Mutating a nanobody against a bacterial DUF4258 protein

The target is a bacterial DUF4258 domain-containing protein.

Target sequence: MDIHKIQTLFQNRSVKWSTHCLERMQERDILRDDVISCVLRGEIIEDYPNDFPYPSCLIFGYTTQDKVLHIVIGADETTAYVITAYYPSTDKFEADLRTRKER

Starting nanobody, numbered sequentially rather than by an antibody scheme: EVQLVESGGRLVRTGGSLRLSCAASGFTSSIKTTGWFRQAPGKEREVVAAISNSGSSTWHADFVKGRFTISRDNAKNTVYLQMNSLKPEDTAVYYCAALIETLFWFTSLLFDYWGQGTQVTVSS

In silico complex, binder last:
Amino acid sequence: MDIHKIQTLFQNRSVKWSTHCLERMQERDILRDDVISCVLRGEIIEDYPNDFPYPSCLIFGYTTQDKVLHIVIGADETTAYVITAYYPSTDKFEADLRTRKER
Amino acid sequence: EVQLVESGGRLVRTGGSLRLSCAASGFTSSIKTTGWFRQAPGKEREVVAAISNSGSSTWHADFVKGRFTISRDNAKNTVYLQMNSLKPEDTAVYYCAALIETLFWFTSLLFDYWGQGTQVTVSS
Repeated sequence: MDIHKIQTLFQNRSVKWSTHCLERMQERDILRDDVISCVLRGEIIEDYPNDFPYPSCLIFGYTTQDKVLHIVIGADETTAYVITAYYPSTDKFEADLRTRKER
Repeated sequence: EVQLVESGGRLVRTGGSLRLSCAASGFTSSIKTTGWFRQAPGKEREVVAAISNSGSSTWHADFVKGRFTISRDNAKNTVYLQMNSLKPEDTAVYYCAALIETLFWFTSLLFDYWGQGTQVTVSS
């Protein structure tokens, strides 16, 4: 999946937010602007081309307050789908918050 | 708390068959979806199949269509993956995973609980 395609979809407002994602964002005090900032400043750190209904990826980026954030994005040719968002921790990621620990 | 233990992975020849088992324990009533994932060396995890807790809804990835079948035995709290017509490209560590929600996107990134994995090796 191409980060520039996803960023273009966000800039064009071709984004759908899953109910799951909105609920997790509320619980985690993540604003829509934080997700948008993270995507527009971010990079793909994991890619899942065989996910269904469409490919998905994990994006590493920064909130409007420069905090590290992870966003799970699915995408088809016309739409980005925000699946979930969370502040990463060292439970599953190394200290760089980019590298997943052993699976 | 949910614990998952996979078993059944081994070496088989191309064209062979194998059944994997995923035994769940702990708060198993909280599980809404169980899935099988696989990870080959140097690749990311990919979704293979998923099944609802009732067993009435199943899904299989296109790359295993007609070859793999997910099923469950509710009396044993066990989910199975029957793998037929195995190919060398099916070589991977297979993981069982569980989610406490109804699945809306088939991605490893949503699953809460994971087993340790079982190795499947398909020789040519």

Nothing here is measured in a lab: both the structures and the effects of mutations are computer predictions.

Trial 1 makes E101S, F104P and L109A in CDR3, the nanobody's third binding loop. E101 bonds to target H20 and R24, F104 rests on target S18, H20 and I83, and L109 lies against target Y48 and V72. The mutant should bind far less avidly than the parent, meaning the best design so far. It has no reliable modelled position on the target, and the three effects cannot be separated.

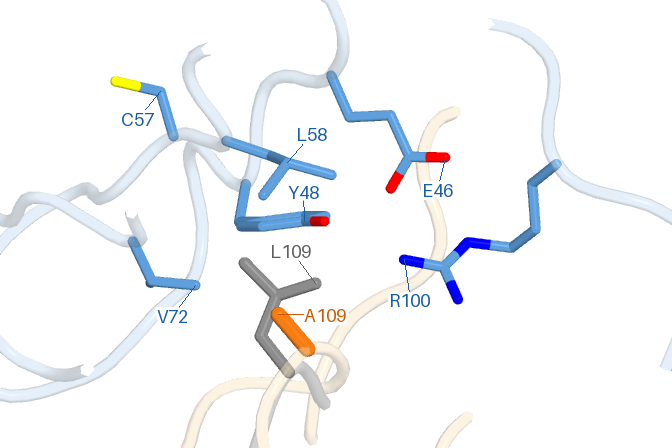
L109A near target Y48 and V72, with the old side chain gray, the new one orange and target residues blue. Here and below, any dashes link polar atoms that lie close in one sampled model; the discussion ignores those that don't recur across predictions.

Trial 2, L109E, puts a charge in place of the leucine touching target Y48 and V72. On its own, it is predicted to disfavor binding. The glutamate keeps both contacts and forms a salt bridge with target R100, but sits near the negative target E46, while binder E44 loses touch with Y48. In this parent, those costs may outweigh the bridge.

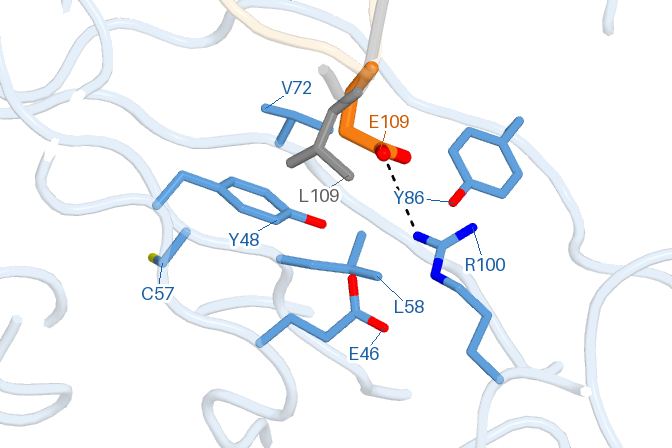
L109E among target E46, Y48, V72 and R100.

Trial 3, F104E, replaces the ring lying on target S18, H20 and I83 with an acid. The modelled interface becomes much weaker. The glutamate only grazes the target, and binder W105 loses its hydrogen bond to the backbone of target Y54. The ring probably helps seat this version of the loop.

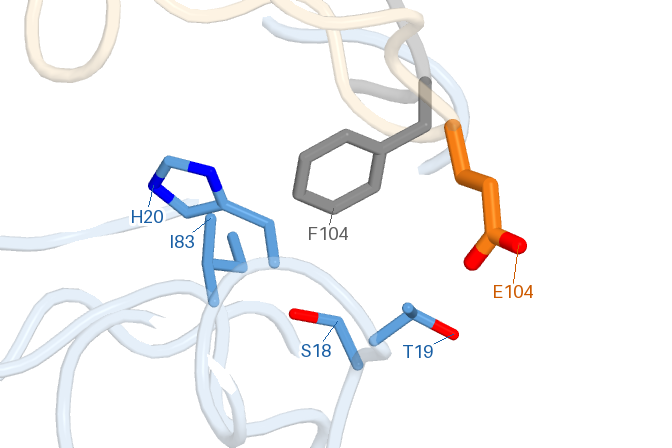
F104E beside target S18, T19, H20 and I83.

Trial 4, F104L, offers the same target patch a smaller hydrophobic side chain. Predicted binding trails far behind the parent's. No trustworthy complex emerges, which suggests that greasiness alone cannot replace the ring here.

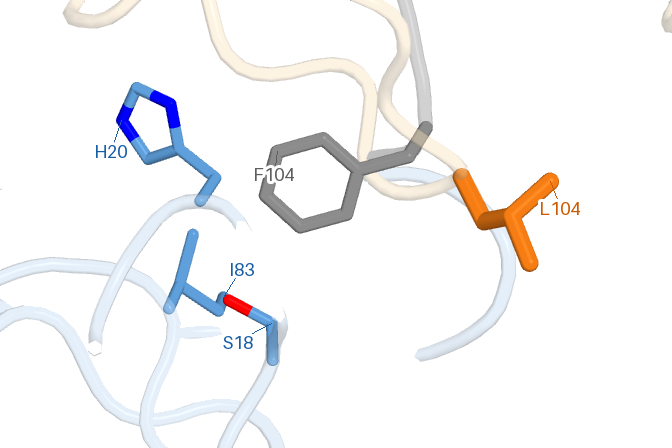
F104L beside target S18, H20 and I83.

Trial 5, L103T, changes a CDR3 residue with no lasting target contact. Computed affinity falls sharply. The threonine makes no steady contact either, but others shift: binder E46 loses its hydrogen bond to target N50, and F104 leaves target S18. The effect may be indirect, through loop shape.

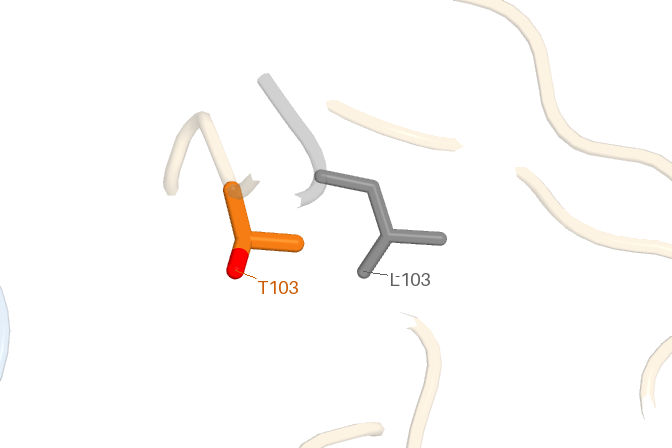
L103T, with no target residue close enough to draw.

Trial 6 combines T107V, S108T and L110G in CDR3. T107 hydrogen-bonds to target D51, S108 brushes target Y48 and D51, and L110 nestles against target H20, I83 and T84. This mutant should bind much less tightly than the parent. Its placement is uncertain. Losing the hydroxyl at 107 or the whole side chain at 110 could each be costly.

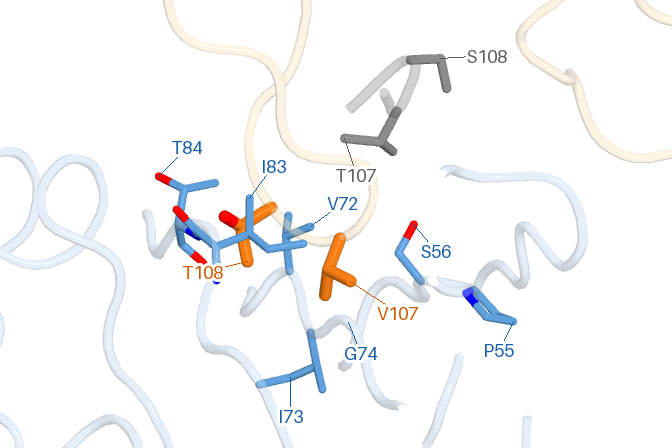
T107V and S108T, overlaid on the parent's pose, near target S56, V72 and I83.

Trial 7 makes E101L, W105Y and S108K. E101 bonds to target H20 and R24, S108 makes only glancing contact, and W105, also in CDR3, fits among target F52, P53, Y54, G74, Y81 and I83. Together, the mutations are predicted to strongly disfavor binding. No clear binding mode results. Shrinking the well-surrounded tryptophan is a plausible cause, though it is not tested alone.

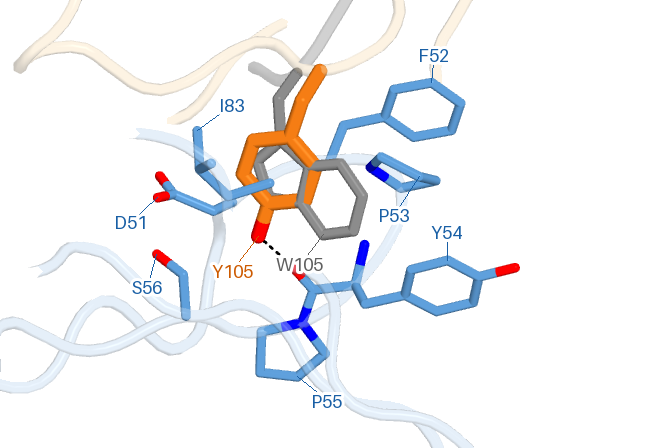
W105Y near target F52, P53, Y54 and I83.

Trial 8 joins W59F in CDR2 with F104I and T107H. The old residues touch target F52, the patch around target H20, and target D51, respectively. The interface is expected to become far weaker. Without a dependable structure, there are no new contacts to explain why.

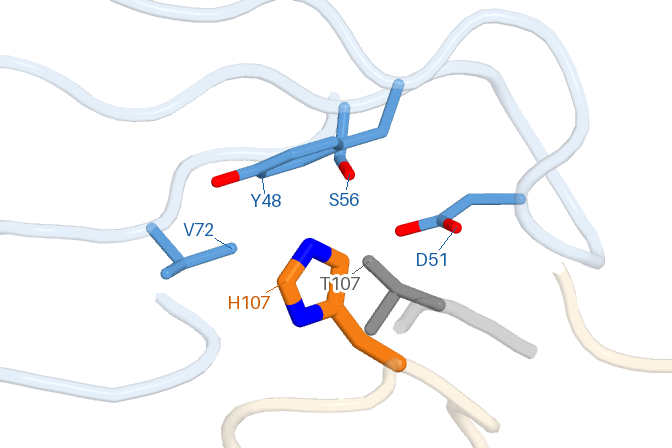
T107H near target Y48, D51, S56 and V72.

Trial 9 brings together S52R in CDR2, E101S and L103T. Of the old residues, only E101 steadily touches the target, at H20 and R24. Predicted binding surpasses the parent's, and all three mutations carry forward. R52 and T103 make no steady contact, S101 just skims target H20, and F104 leaves its patch on target S18, H20 and I83. These contacts do not explain the gain. Since L103T alone does badly, its effect seems to depend on its companions.

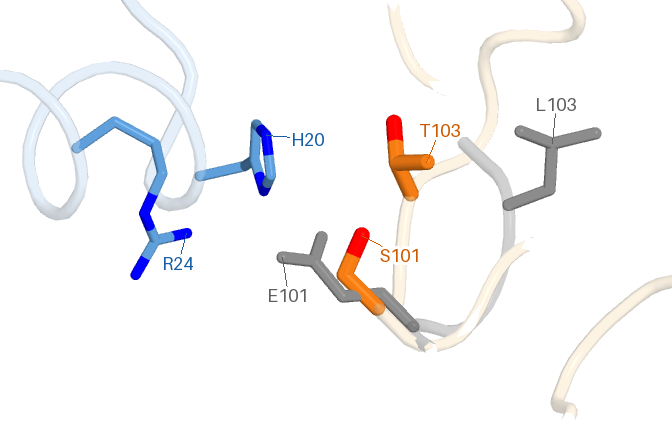
E101S and L103T with target H20 and R24.

Trial 10, T107Y, enlarges the residue that hydrogen-bonds to target D51. Computed affinity drops steeply from that of the new parent. The nanobody finds no convincing position. Tyrosine keeps a hydroxyl, but its ring probably makes it too long and bulky for this spot.

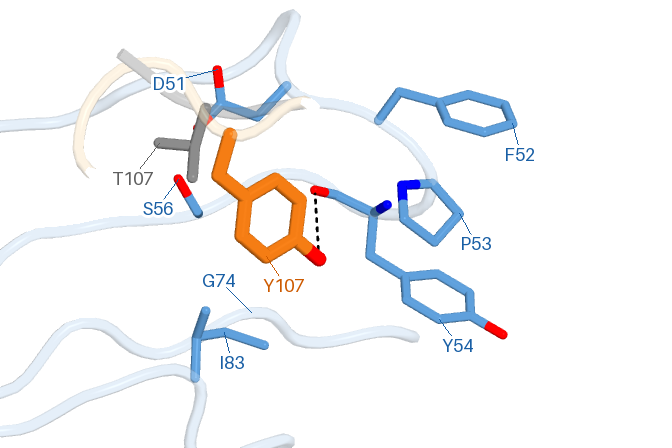
T107Y near target D51, F52, Y54 and S56.

Trial 11 makes W59K, W105H and L110N. W59 leans on target F52, W105 fills the site between target F52 and I83, and L110 touches target I83 and T84. The mutant should hold the target far more loosely than the parent does. Its bound structure is unresolved. Making three hydrophobic contacts more polar likely sacrifices packing, though each one's share is unknown.

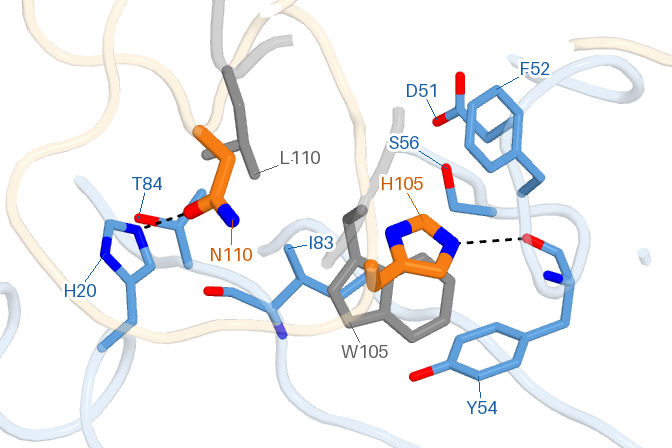
W105H and L110N near target H20, F52, I83 and T84.

Trial 12, L109I, reshapes the side chain against target Y48 and V72. Taken alone, it is predicted to disfavor binding heavily. No reliable arrangement is found. Isoleucine branches closer to the backbone than leucine, which may fit this part of the loop poorly.

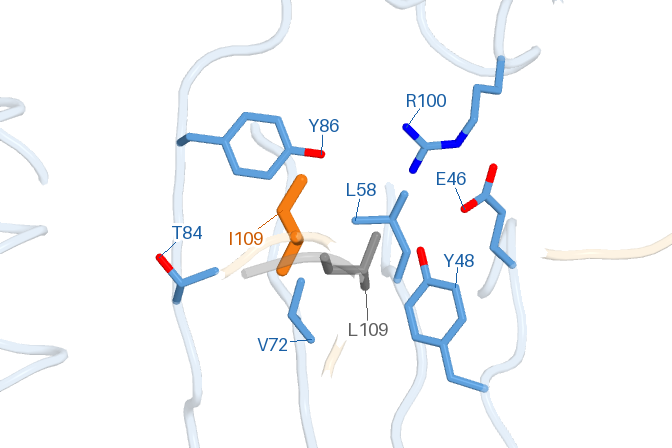
L109I among target Y48, L58, V72 and Y86.

Trial 13 combines G55S and S56G, at CDR2 positions without steady target contact, with L109A, which trims the leucine on target Y48 and V72. The computed interface becomes much weaker, and the binder cannot be placed with confidence. Alanine may be too short to reach its neighbors, but the CDR2 changes could also matter.

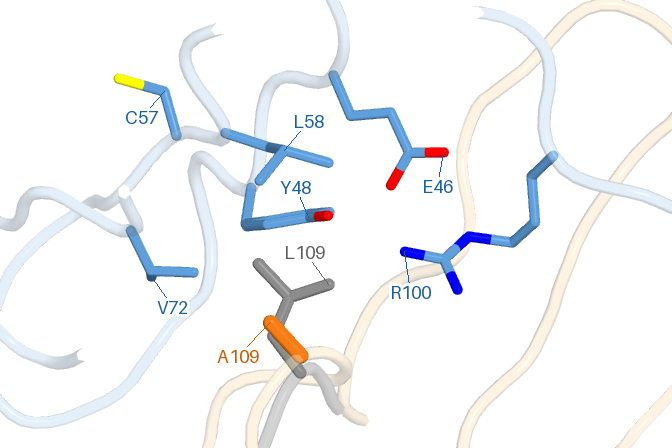
L109A near target Y48, L58 and V72.

Trial 14, S108R, lengthens a residue that only brushes target Y48 and D51. Predicted binding exceeds the parent's, so R108 is kept. The arginine hydrogen-bonds to target Y48 and lies against both Y48 and R100, while binder L109 gains contact with target C57. The added reach apparently outweighs having a positive charge near target R100.

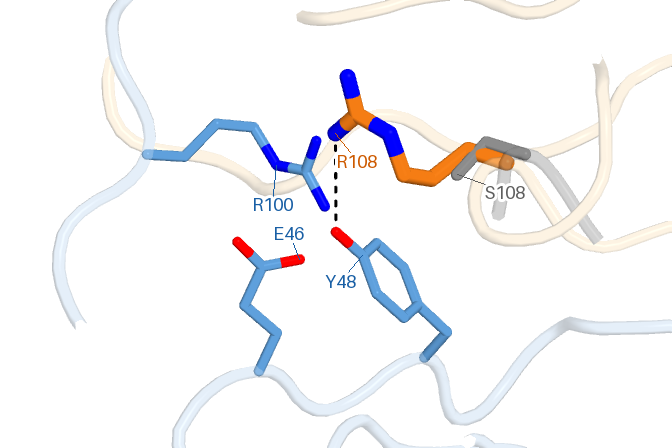
S108R with target E46, Y48 and R100.

Trial 15 makes F104E, R108K and L109E. In this parent, F104 rests on target P53, R108 on target Y48 and R100, and L109 on target Y48, C57, L58 and V72. Predicted affinity hardly moves, and the parent stays. E104 makes little contact, K108 forms a salt bridge with target E46, and E109 pairs with target R100 and hydrogen-bonds to target Y48 and Y86. F104E may cost less now because the ring has already left its original patch.

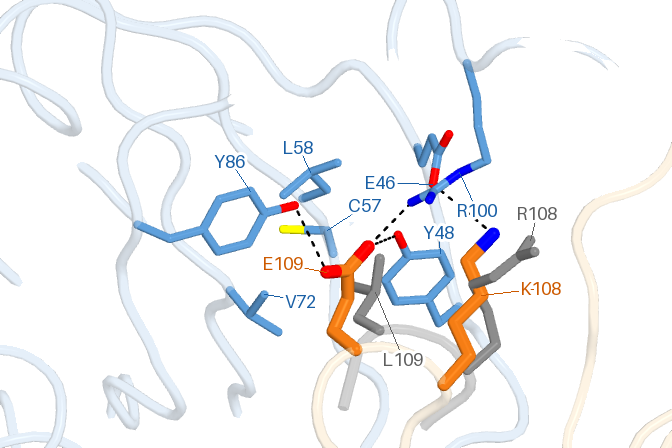
L109E and R108K among target E46, Y48, Y86 and R100.

Trial 16 combines T34I, at a CDR1 position with no steady target contact, with F104E and L109E. These again replace the ring on target P53 and the leucine beside target Y48 and V72. The mutant should bind more avidly than the parent, and all three mutations are kept. I34 makes no steady contact, and E104 grazes target F52 and P53. E109 retains contact with target Y48 and V72, hydrogen-bonds to target Y86 and bridges to target R100, although R108 loses its hydrogen bond to Y48. The neighboring arginine may help offset the charge of E109, but no single mutation can take the credit.

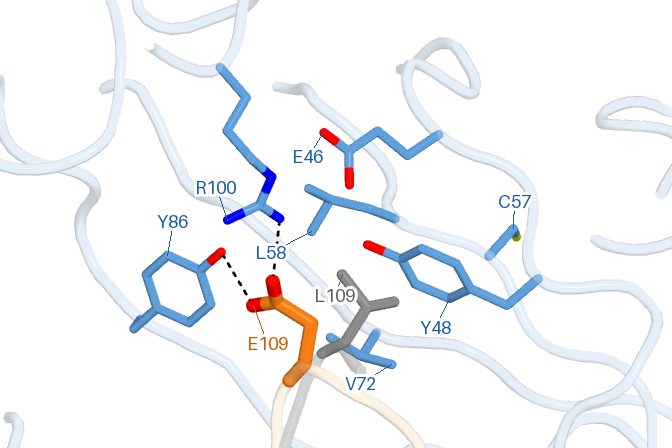
L109E among target E46, Y48, V72, Y86 and R100.

The best design overall comes from trial 16 and carries T34I, S52R, E101S, L103T, F104E, S108R and L109E. It is predicted to bind far better than the starting nanobody, with a confidently modelled interface.

Final sequence: EVQLVESGGRLVRTGGSLRLSCAASGFTSSIKTIGWFRQAPGKEREVVAAIRNSGSSTWHADFVKGRFTISRDNAKNTVYLQMNSLKPEDTAVYYCAALISTTEWFTRELFDYWGQGTQVTVSS

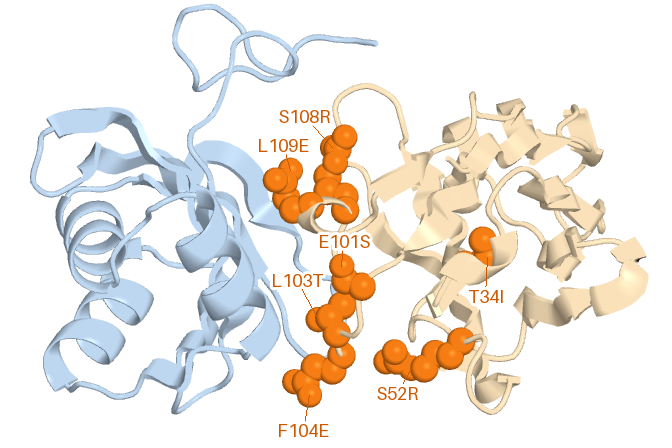
The final complex, with the target pale blue, the binder pale orange and side chains that differ from the start as orange spheres.

Against this target, the predictions favor an interface carried by CDR3 positions 105 to 110. The best design keeps a large aromatic, W105, among target F52, Y54, Y81 and I83, and F106 pairs its backbone with target F52. A small polar T107 bonds to target D51, and a hydrophobic L110 covers target H20, I83 and T84. Outside the loop, binder W59 touches target F52, while binder E46 and F63 meet target N50. Position 108 does well with a long, positive side chain reaching target Y48. Position 109 suits leucine or, in the later designs with a positive neighbor, a glutamate reaching target Y86 and R100.

The predictions argue against tyrosine at 107, isoleucine at 109, and replacing F104 while it still rests on target H20 and I83. Shrinking W59, W105, L109 or L110 also looks risky, though that evidence comes only from combined mutations. Finally, they favor judging a mutation in context: L103T, F104E and L109E each lower predicted binding alone in the starting nanobody, yet all three belong to the best design.